# Redesigning a nanobody against Immunity protein 22

The target is Immunity protein 22 from Enterobacteriaceae, possibly a single domain of it: MSRDFSVYLHAAKMPAPPAWRAEIKQQGFACDLDDDFDPLTFSGFLPCPVEEKISGFEYYARELDDDDFAELDGVQPFNYSITFCAGSRPAETMAALAAASCLAKLSGGVLYDFYSGEMILAEHAVEWAKSQTA

The starting binder is a nanobody (VHH): EVQLVESGGGLVQPGGSLTLSCAASGFTSRPIMAAWYRQAPGKKRELVAGIFHGGRAFYMDSVKGRFTISRDNAKNSVYLQMNSLRAEDTAVYYCARLTNSGRSGEDFDHWGQGTLVTVSS

A model of the two together, with the target as the first chain:
Amino acid sequence: MSRDFSVYLHAAKMPAPPAWRAEIKQQGFACDLDDDFDPLTFSGFLPCPVEEKISGFEYYARELDDDDFAELDGVQPFNYSITFCAGSRPAETMAALAAASCLAKLSGGVLYDFYSGEMILAEHAVEWAKSQTA
Amino acid sequence: EVQLVESGGGLVQPGGSLTLSCAASGFTSRPIMAAWYRQAPGKKRELVAGIFHGGRAFYMDSVKGRFTISRDNAKNSVYLQMNSLRAEDTAVYYCARLTNSGRSGEDFDHWGQGTLVTVSS
């Protein structure tokens, strides 16, 4: 079963990929995010090796439109979403959790877990992600 | 039809050097990632080094500073320069390439047949 997550953020708060990679390492995730891509326009598989295994997730960047703002109730000034689609292997879920949680933290965005339907605020995102990898 | 062909393996003395090459043919897209793995007798296959599409490399700790992975996009080839070789580097070395990945998340979707490196005096 795949696991999917979205991070809603303001595009102006999107971290540079090297800073994103560094945060993943600083938080203690054993993941090595590919850091040579345009995080606002890239779509496709983004490699993120976990320990000694090659891993990653499908990555989709999208501008939010008026319908999206209505679903977010206009509470947050978000104009962008990044969707992370992990495959069925634990290493892929781990990579997606590490990347999505650190993005939420760095951008001040919110993380949405499609599986549980939970919205996780930036300040809780990394701790929440670590609770999902047990 | 797609192929990965390793070359450059052989017998070398401790402290010596060897360059492995991996030529890719039959692929219609550029690789997302390429890597070298090795398998010593009685051990699990292990990642040695990898290289991202953008050219950033990563290494297992035991080979850092001794091995260098590189690539030549024009030749669709990946290399492993091995210096200061030790007896424990003896293994069959495999080239691996990731060209497609869906949500299935396979580690690598293409592997070579391997080239033997023996480090012995």

Numbering is sequential along each chain, with no antibody scheme. The target site has a hydrophobic centre of F45, P47, P49 and I54, bordered by an acidic loop from D32 to D36 and by other charged residues, including E52, K53 and R89.

At the start, binder I32 and M33 in CDR1 rest on that centre, along with F58 in CDR2 and L98 and F108 in CDR3. Binder F52 and R56 meet the acidic loop. All structures and outcomes here are computed predictions of binding, and none is measured.

## Trial 1: F52W

Binder F52 in CDR2 lies against target D32, L33, D34, P47 and P49. With tryptophan, the modelled interface improves, and the variant becomes the working design.

W52 keeps these contacts except P47, while binder E106 gains contact with target K53. The larger ring may better fill the space between the acidic loop and the hydrophobic centre.

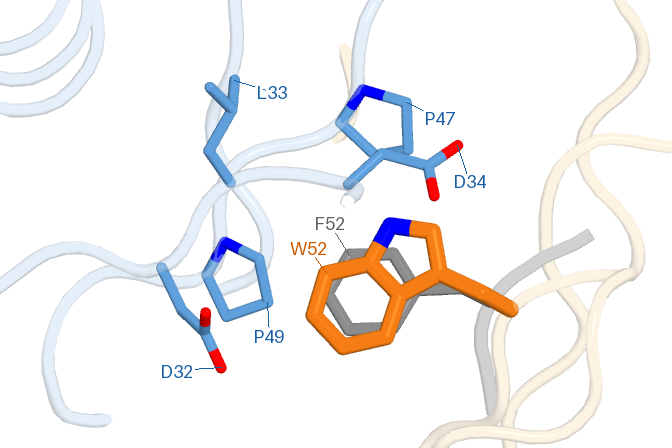
F52W, with the old side chain in gray, the new one in orange, and target D32, L33, D34, P47 and P49 in blue. The close-ups each come from a single predicted structure, whose polar contacts are dashed; the discussion ignores those that don't recur across predictions.

## Trial 2: D107N

Binder D107 in CDR3 forms a salt bridge with target R89. Its neutral counterpart leaves the modelled interface about the same, so the working design keeps aspartate.

N107 finds no lasting partner, and binder E106 slips off target K53. The bridge seems to add little at this stage, perhaps because water competes for both charges.

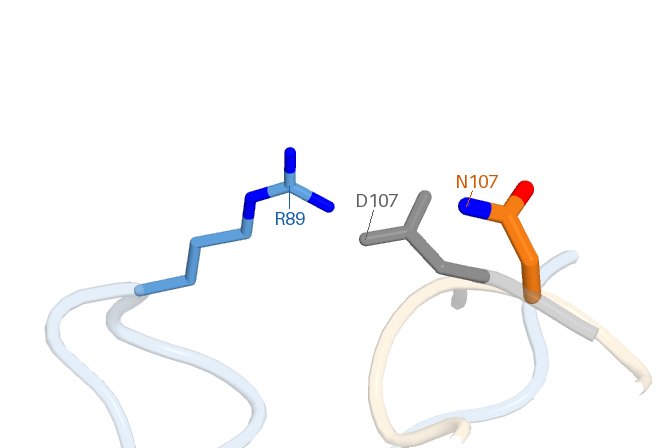
D107N beside target R89.

## Trial 3: G102Y

Binder G102 in CDR3 only grazes target F45 and E58. The modelled interface holds level with tyrosine, and the change is not kept.

Y102 does settle against F45. Any benefit from pairing the rings may be offset by the cost of fitting a bulky residue into the loop.

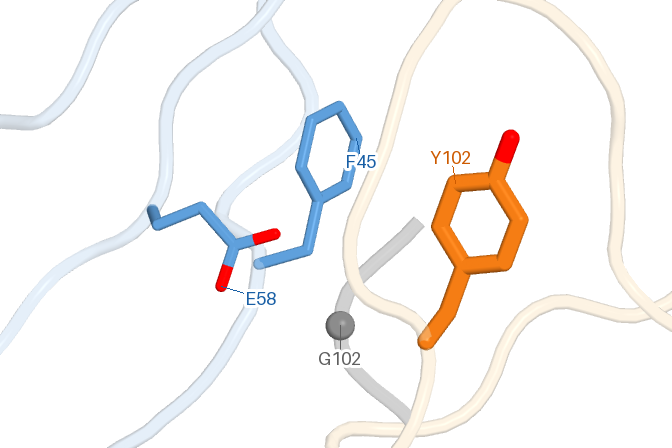
G102Y near target F45 and E58.

## Trial 4: W52R

Binder W52 rests on target L33 and P49 and on the acidic D32 and D34. With arginine, the modelled interface deteriorates sharply, and tryptophan stays.

The variant cannot be placed reliably on the target, so its contacts are unknown. Positive charge looks like a match for the aspartates, but the position probably depends on a broad, rigid ring that a flexible arginine cannot replace.

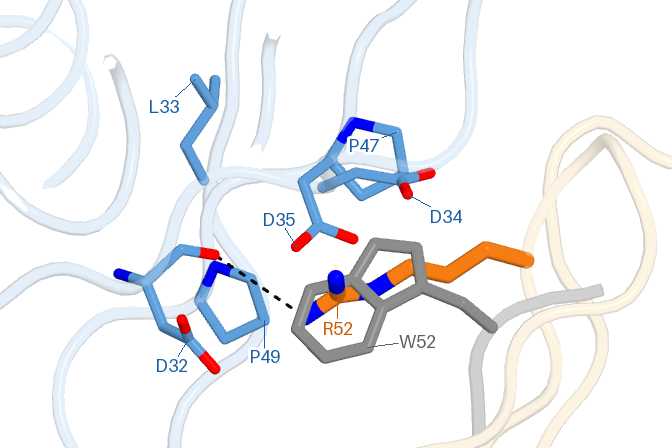
W52R among target D32 to D35, P47 and P49.

## Trial 5: S104T

Binder S104 in CDR3 lightly brushes target F45, R89 and E92. Threonine makes no real difference to the modelled interface and is set aside.

T104 has no stable contact, and binder E106 loses its packing against target K53. The added methyl group apparently finds nothing to fill.

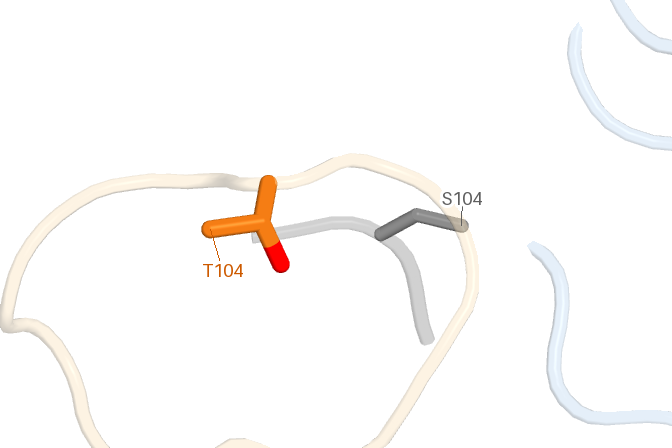
S104T, with the old binder superimposed on the new pose and no target residue near enough to draw.

## Trial 6: W52H and R103A

Binder W52 spans target D32 to D34 and P49, while binder R103 in CDR3 only skims target F45 and E58. The modelled interface deteriorates severely, and both changes are dropped.

No dependable binding geometry emerges. Histidine is smaller and more polar than tryptophan, so lost packing would fit the earlier results at position 52, but R103A may contribute too.

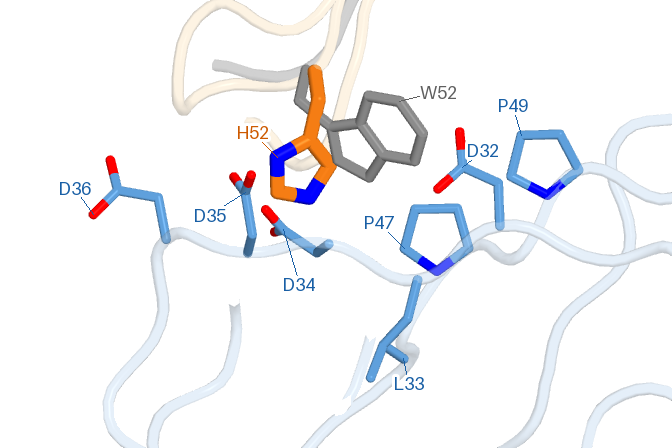
W52H, with the variant overlaid on the earlier pose beside target D32 to D36, P47 and P49.

## Trial 7: G102D

Binder G102, still at the fringe of target F45 and E58, now becomes aspartate. The modelled interface improves greatly, and D102 joins the working design.

The aspartate itself scarcely reaches F45. Elsewhere, binder R30 and I32 gain contact with target F42, and binder W52 trades target D32 for P47. Local contacts do not explain so large a gain. Aspartate may favor a CDR3 shape that seats the whole binder better, in a way that glycine and tyrosine do not.

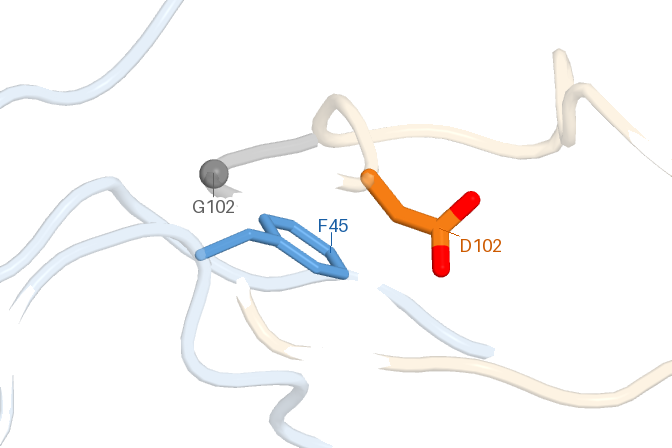
G102D near target F45, with the old binder superimposed on the new pose.

## Trial 8: I32T and N100P

Binder I32 touches target F42 and P47. Binder N100 in CDR3 also meets F42, hydrogen bonds to the backbone of target S43, and pairs its own backbone with that of target F45. The modelled interface improves, and both changes are carried forward.

T32 retains F42 and P47. P100 gives up the S43 bond but keeps F42 and the backbone bond to F45. Binder R30 leaves F42, and binder R103 loses a salt bridge with target E58. Proline may stiffen CDR3 in its bound shape, or threonine may fit more easily, but their effects cannot be separated.

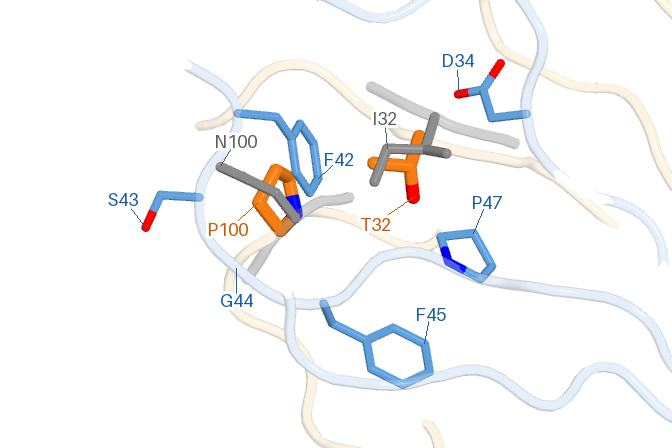
I32T and N100P beside target D34, F42 to F45 and P47.

## Trial 9: M33L

Binder M33 stretches across target P47, P49 and I54. The modelled interface deteriorates with leucine, so methionine remains.

L33 holds P47 and I54 but misses P49. In CDR3, binder E106 moves from target K53 to R89, binder S104 leaves target F45, and binder G105 loses its backbone hydrogen bond to target E92. Methionine's longer, unbranched chain probably follows the hydrophobic surface better.

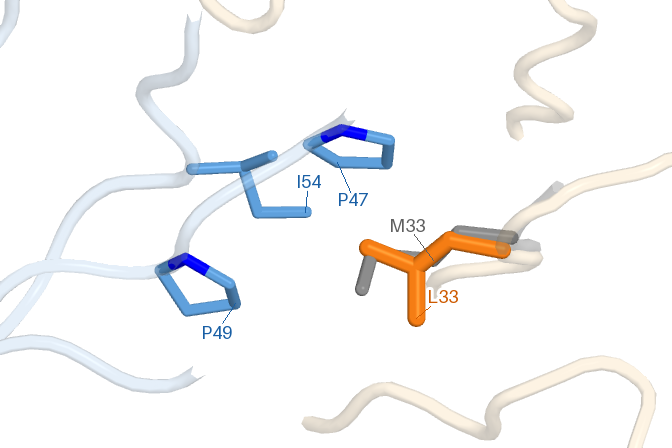
M33L against target P47, P49 and I54.

## Trial 10: S104H

Binder S104 now sits against target F45 and E92. With histidine, the modelled interface is essentially unchanged, and the working design keeps serine.

H104 makes only glancing contact with target F45, R89 and E92, while binder R103 regains its salt bridge with target E58. Together with the threonine result, this suggests a tolerant position.

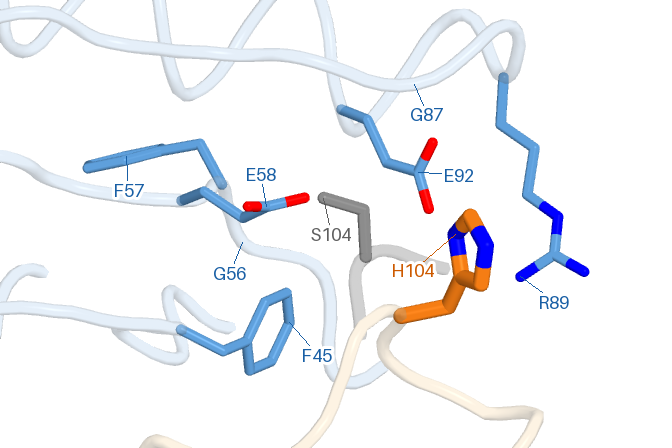
S104H with nearby target residues including F45, E58, R89 and E92.

## Trial 11: D102G

Binder D102, which now rests on target F45, returns to glycine. The modelled interface deteriorates, and aspartate is retained.

G102 hardly reaches F45, and other contacts stay as they are. Aspartate therefore still helps with T32 and P100 present, plausibly by touching F45 and steadying the loop.

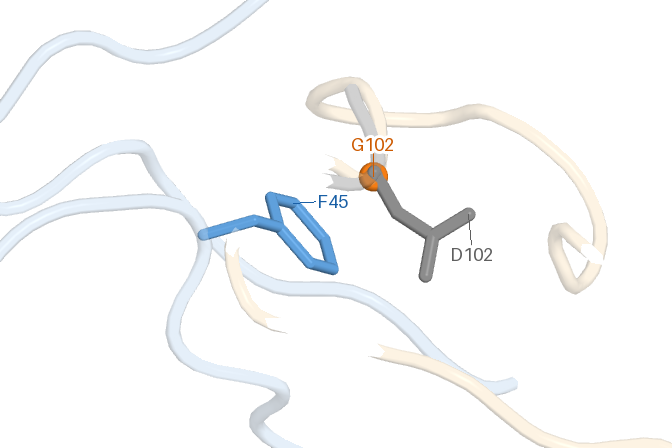
D102G beside target F45.

## Trial 12: F58V and E106Q

Binder F58 covers target P49 and I54, and binder E106 lies against target K53 in a salt bridge. The pair of changes brings a large deterioration in the modelled interface and is discarded.

V58 only grazes target D32, and Q106 only grazes target R89. Binder W52 loses target L33 and P47, and binder S104 loses target F45. Binder D61 gains a backbone hydrogen bond with target E52, but their negative charges come close. Losing the aromatic cover, the salt bridge or both could unseat the binder.

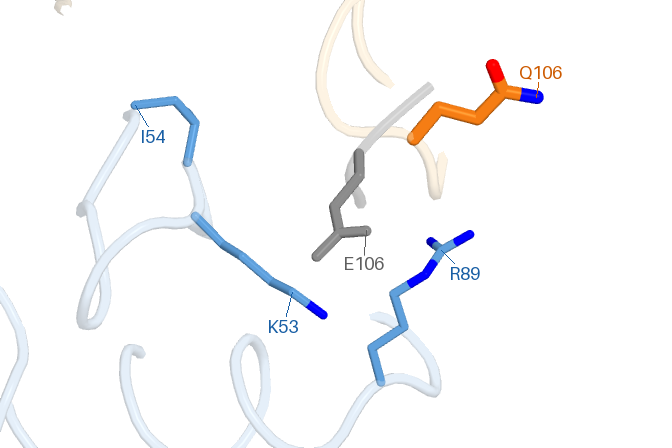
E106Q near target K53, I54 and R89.

## Trial 13: A35Y

Binder A35 in CDR1 just reaches target I54. When tyrosine replaces it, the modelled interface deteriorates steeply, and alanine stays.

Y35 presses against I54, but binder F58 loses that same residue, and binder L47 and E106 both lose their packing with target K53. The ring probably acts as a wedge, making its own contact at its neighbours' expense.

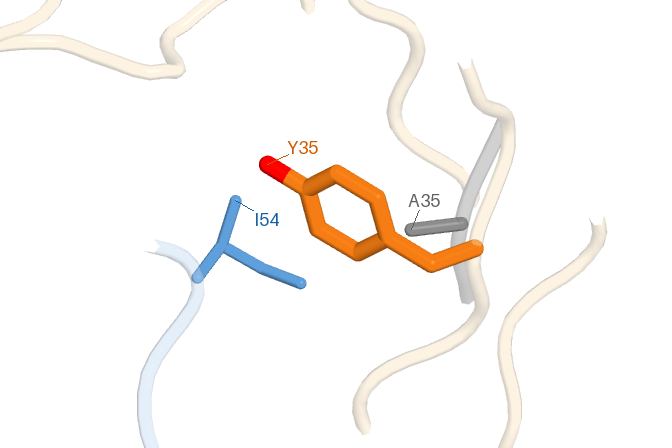
A35Y beside target I54.

## Trial 14: M33I and P100M

Binder M33 contacts target P47, P49 and I54, while binder P100 meets target F42 and shares a backbone hydrogen bond with target F45. The modelled interface deteriorates, and neither change is adopted.

Both new residues keep those partners. However, binder T32 loses target F42, binder S104 loses target F45, and the bond from binder G105 to target E92 disappears. Branching at position 33 or a looser backbone at position 100 could disturb the surrounding fit.

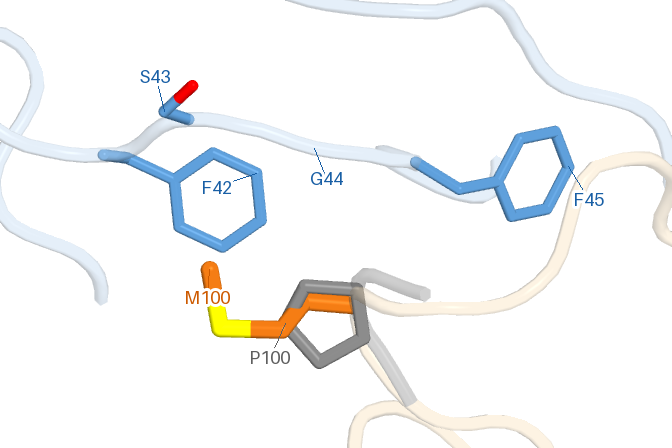
P100M alongside target F42, S43, G44 and F45.

## Trial 15: T32I and P100E

Binder T32 touches target F42 and P47, and binder P100 touches F42 while bonding to the target's F45 backbone. The modelled interface deteriorates, leaving the working design as it is.

I32 keeps only P47, and E100 only the backbone bond. Binder W52 loses target L33 and P47, and binder S104 loses target F45. New salt bridges, from binder R103 to target E58 and binder E106 to target R89, do not compensate. Glutamate may be a poor neighbour for the F42 ring, though its effect is not isolated.

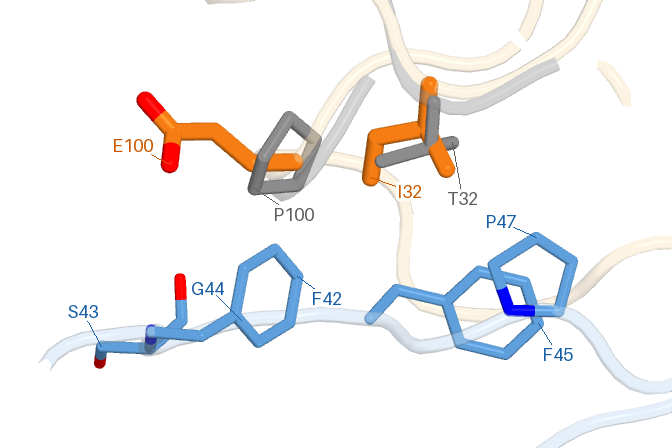
T32I and P100E near target F42 to F45 and P47.

## Trial 16: G54Y

Binder G54 in CDR2 has only faint contact with target D36. With tyrosine, the modelled interface deteriorates greatly, so glycine is kept.

Y54 lies against D36, and binder S104 swaps target F45 for a hydrogen bond to target R89. Binder G105 loses its bond to target E92, and binder F108 leaves target I54. The CDR2 turn may need glycine's flexibility, or the added bulk may tilt the binder.

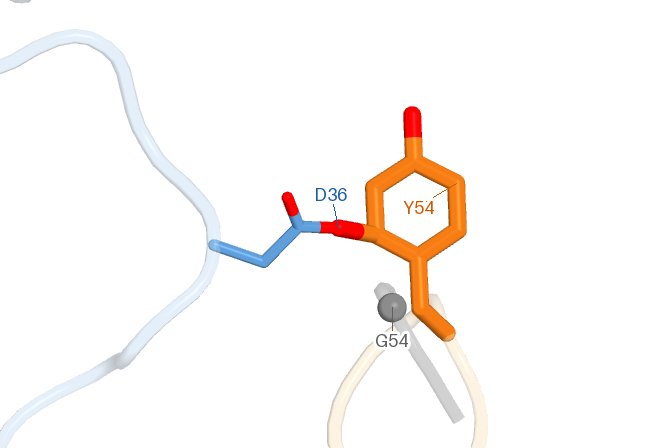
G54Y beside target D36.

## Trial 17: P100Y and D102G

Binder P100 meets target F42 and the F45 backbone, and binder D102 rests on F45. The modelled interface deteriorates sharply, and both changes are rejected.

Y100 contacts target G44 instead, without the backbone bond, and G102 only brushes target F45 and E58. Binder T32, L47 and S104 lose target F42, E52 and F45, respectively. Since D102G alone costs less, tyrosine probably adds harm by displacing the paired backbones.

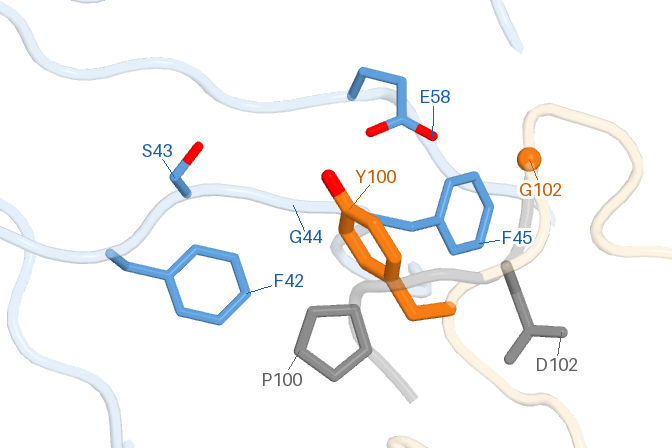
P100Y and D102G near target F42 to F45 and E58.

## Trial 18: T32F

Binder T32 sits against target F42 and P47. Phenylalanine causes a large deterioration in the modelled interface, and threonine remains.

F32 reaches the same partners, but binder P100 loses target F42, and binder W52 loses target L33 and P47. A space that accepts threonine or isoleucine seems too tight for a ring.

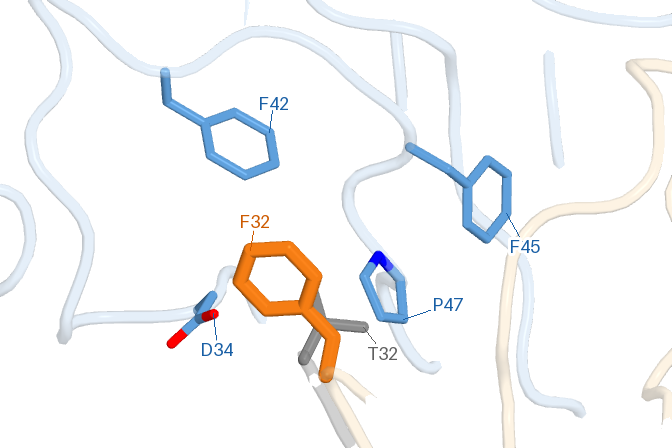
T32F among target D34, F42, F45 and P47.

## The final design

The best design carries I32T, F52W, N100P and G102D: EVQLVESGGGLVQPGGSLTLSCAASGFTSRPTMAAWYRQAPGKKRELVAGIWHGGRAFYMDSVKGRFTISRDNAKNSVYLQMNSLRAEDTAVYYCARLTPSDRSGEDFDHWGQGTLVTVSS

Its modelled interface improves greatly on the start and is predicted with confidence.

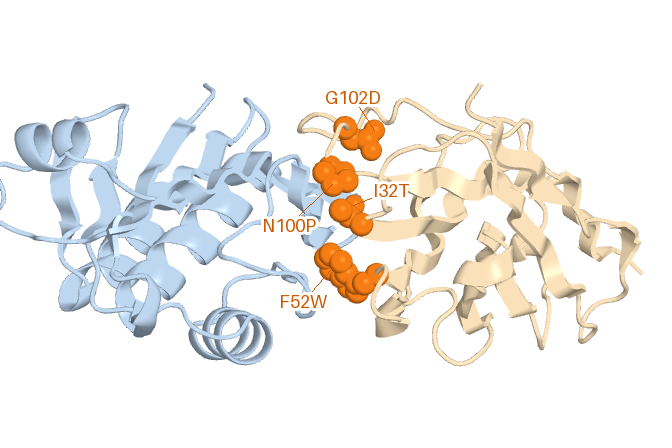
The final complex, with the target in pale blue, the binder in pale orange and the side chains that differ from the start as orange spheres.

## What this target wants from a binder

The predictions favor close hydrophobic cover of target P47, P49 and I54. On the binder, that means a large aromatic at position 52, preferably tryptophan, an unbranched methionine at 33, and probably phenylalanine at 58. Near target F42 and F45, they favor aspartate at binder position 102, and a compact threonine at 32 paired with proline at 100, preserving the backbone bond to F45.

Charges line the rim, where binder R56 pairs with target D32 and D35, binder E106 with target K53, and binder D107 with target R89. Their value is less certain: R56 is untested, E106 changes only alongside F58, and neutralizing D107 has little effect.

The predictions disfavor arginine at binder position 52 and bulky rings at 32, 35, 54 and probably 100. Each of those rings touches the target while established contacts are lost elsewhere, so a new side chain is best judged by the fit of the whole interface.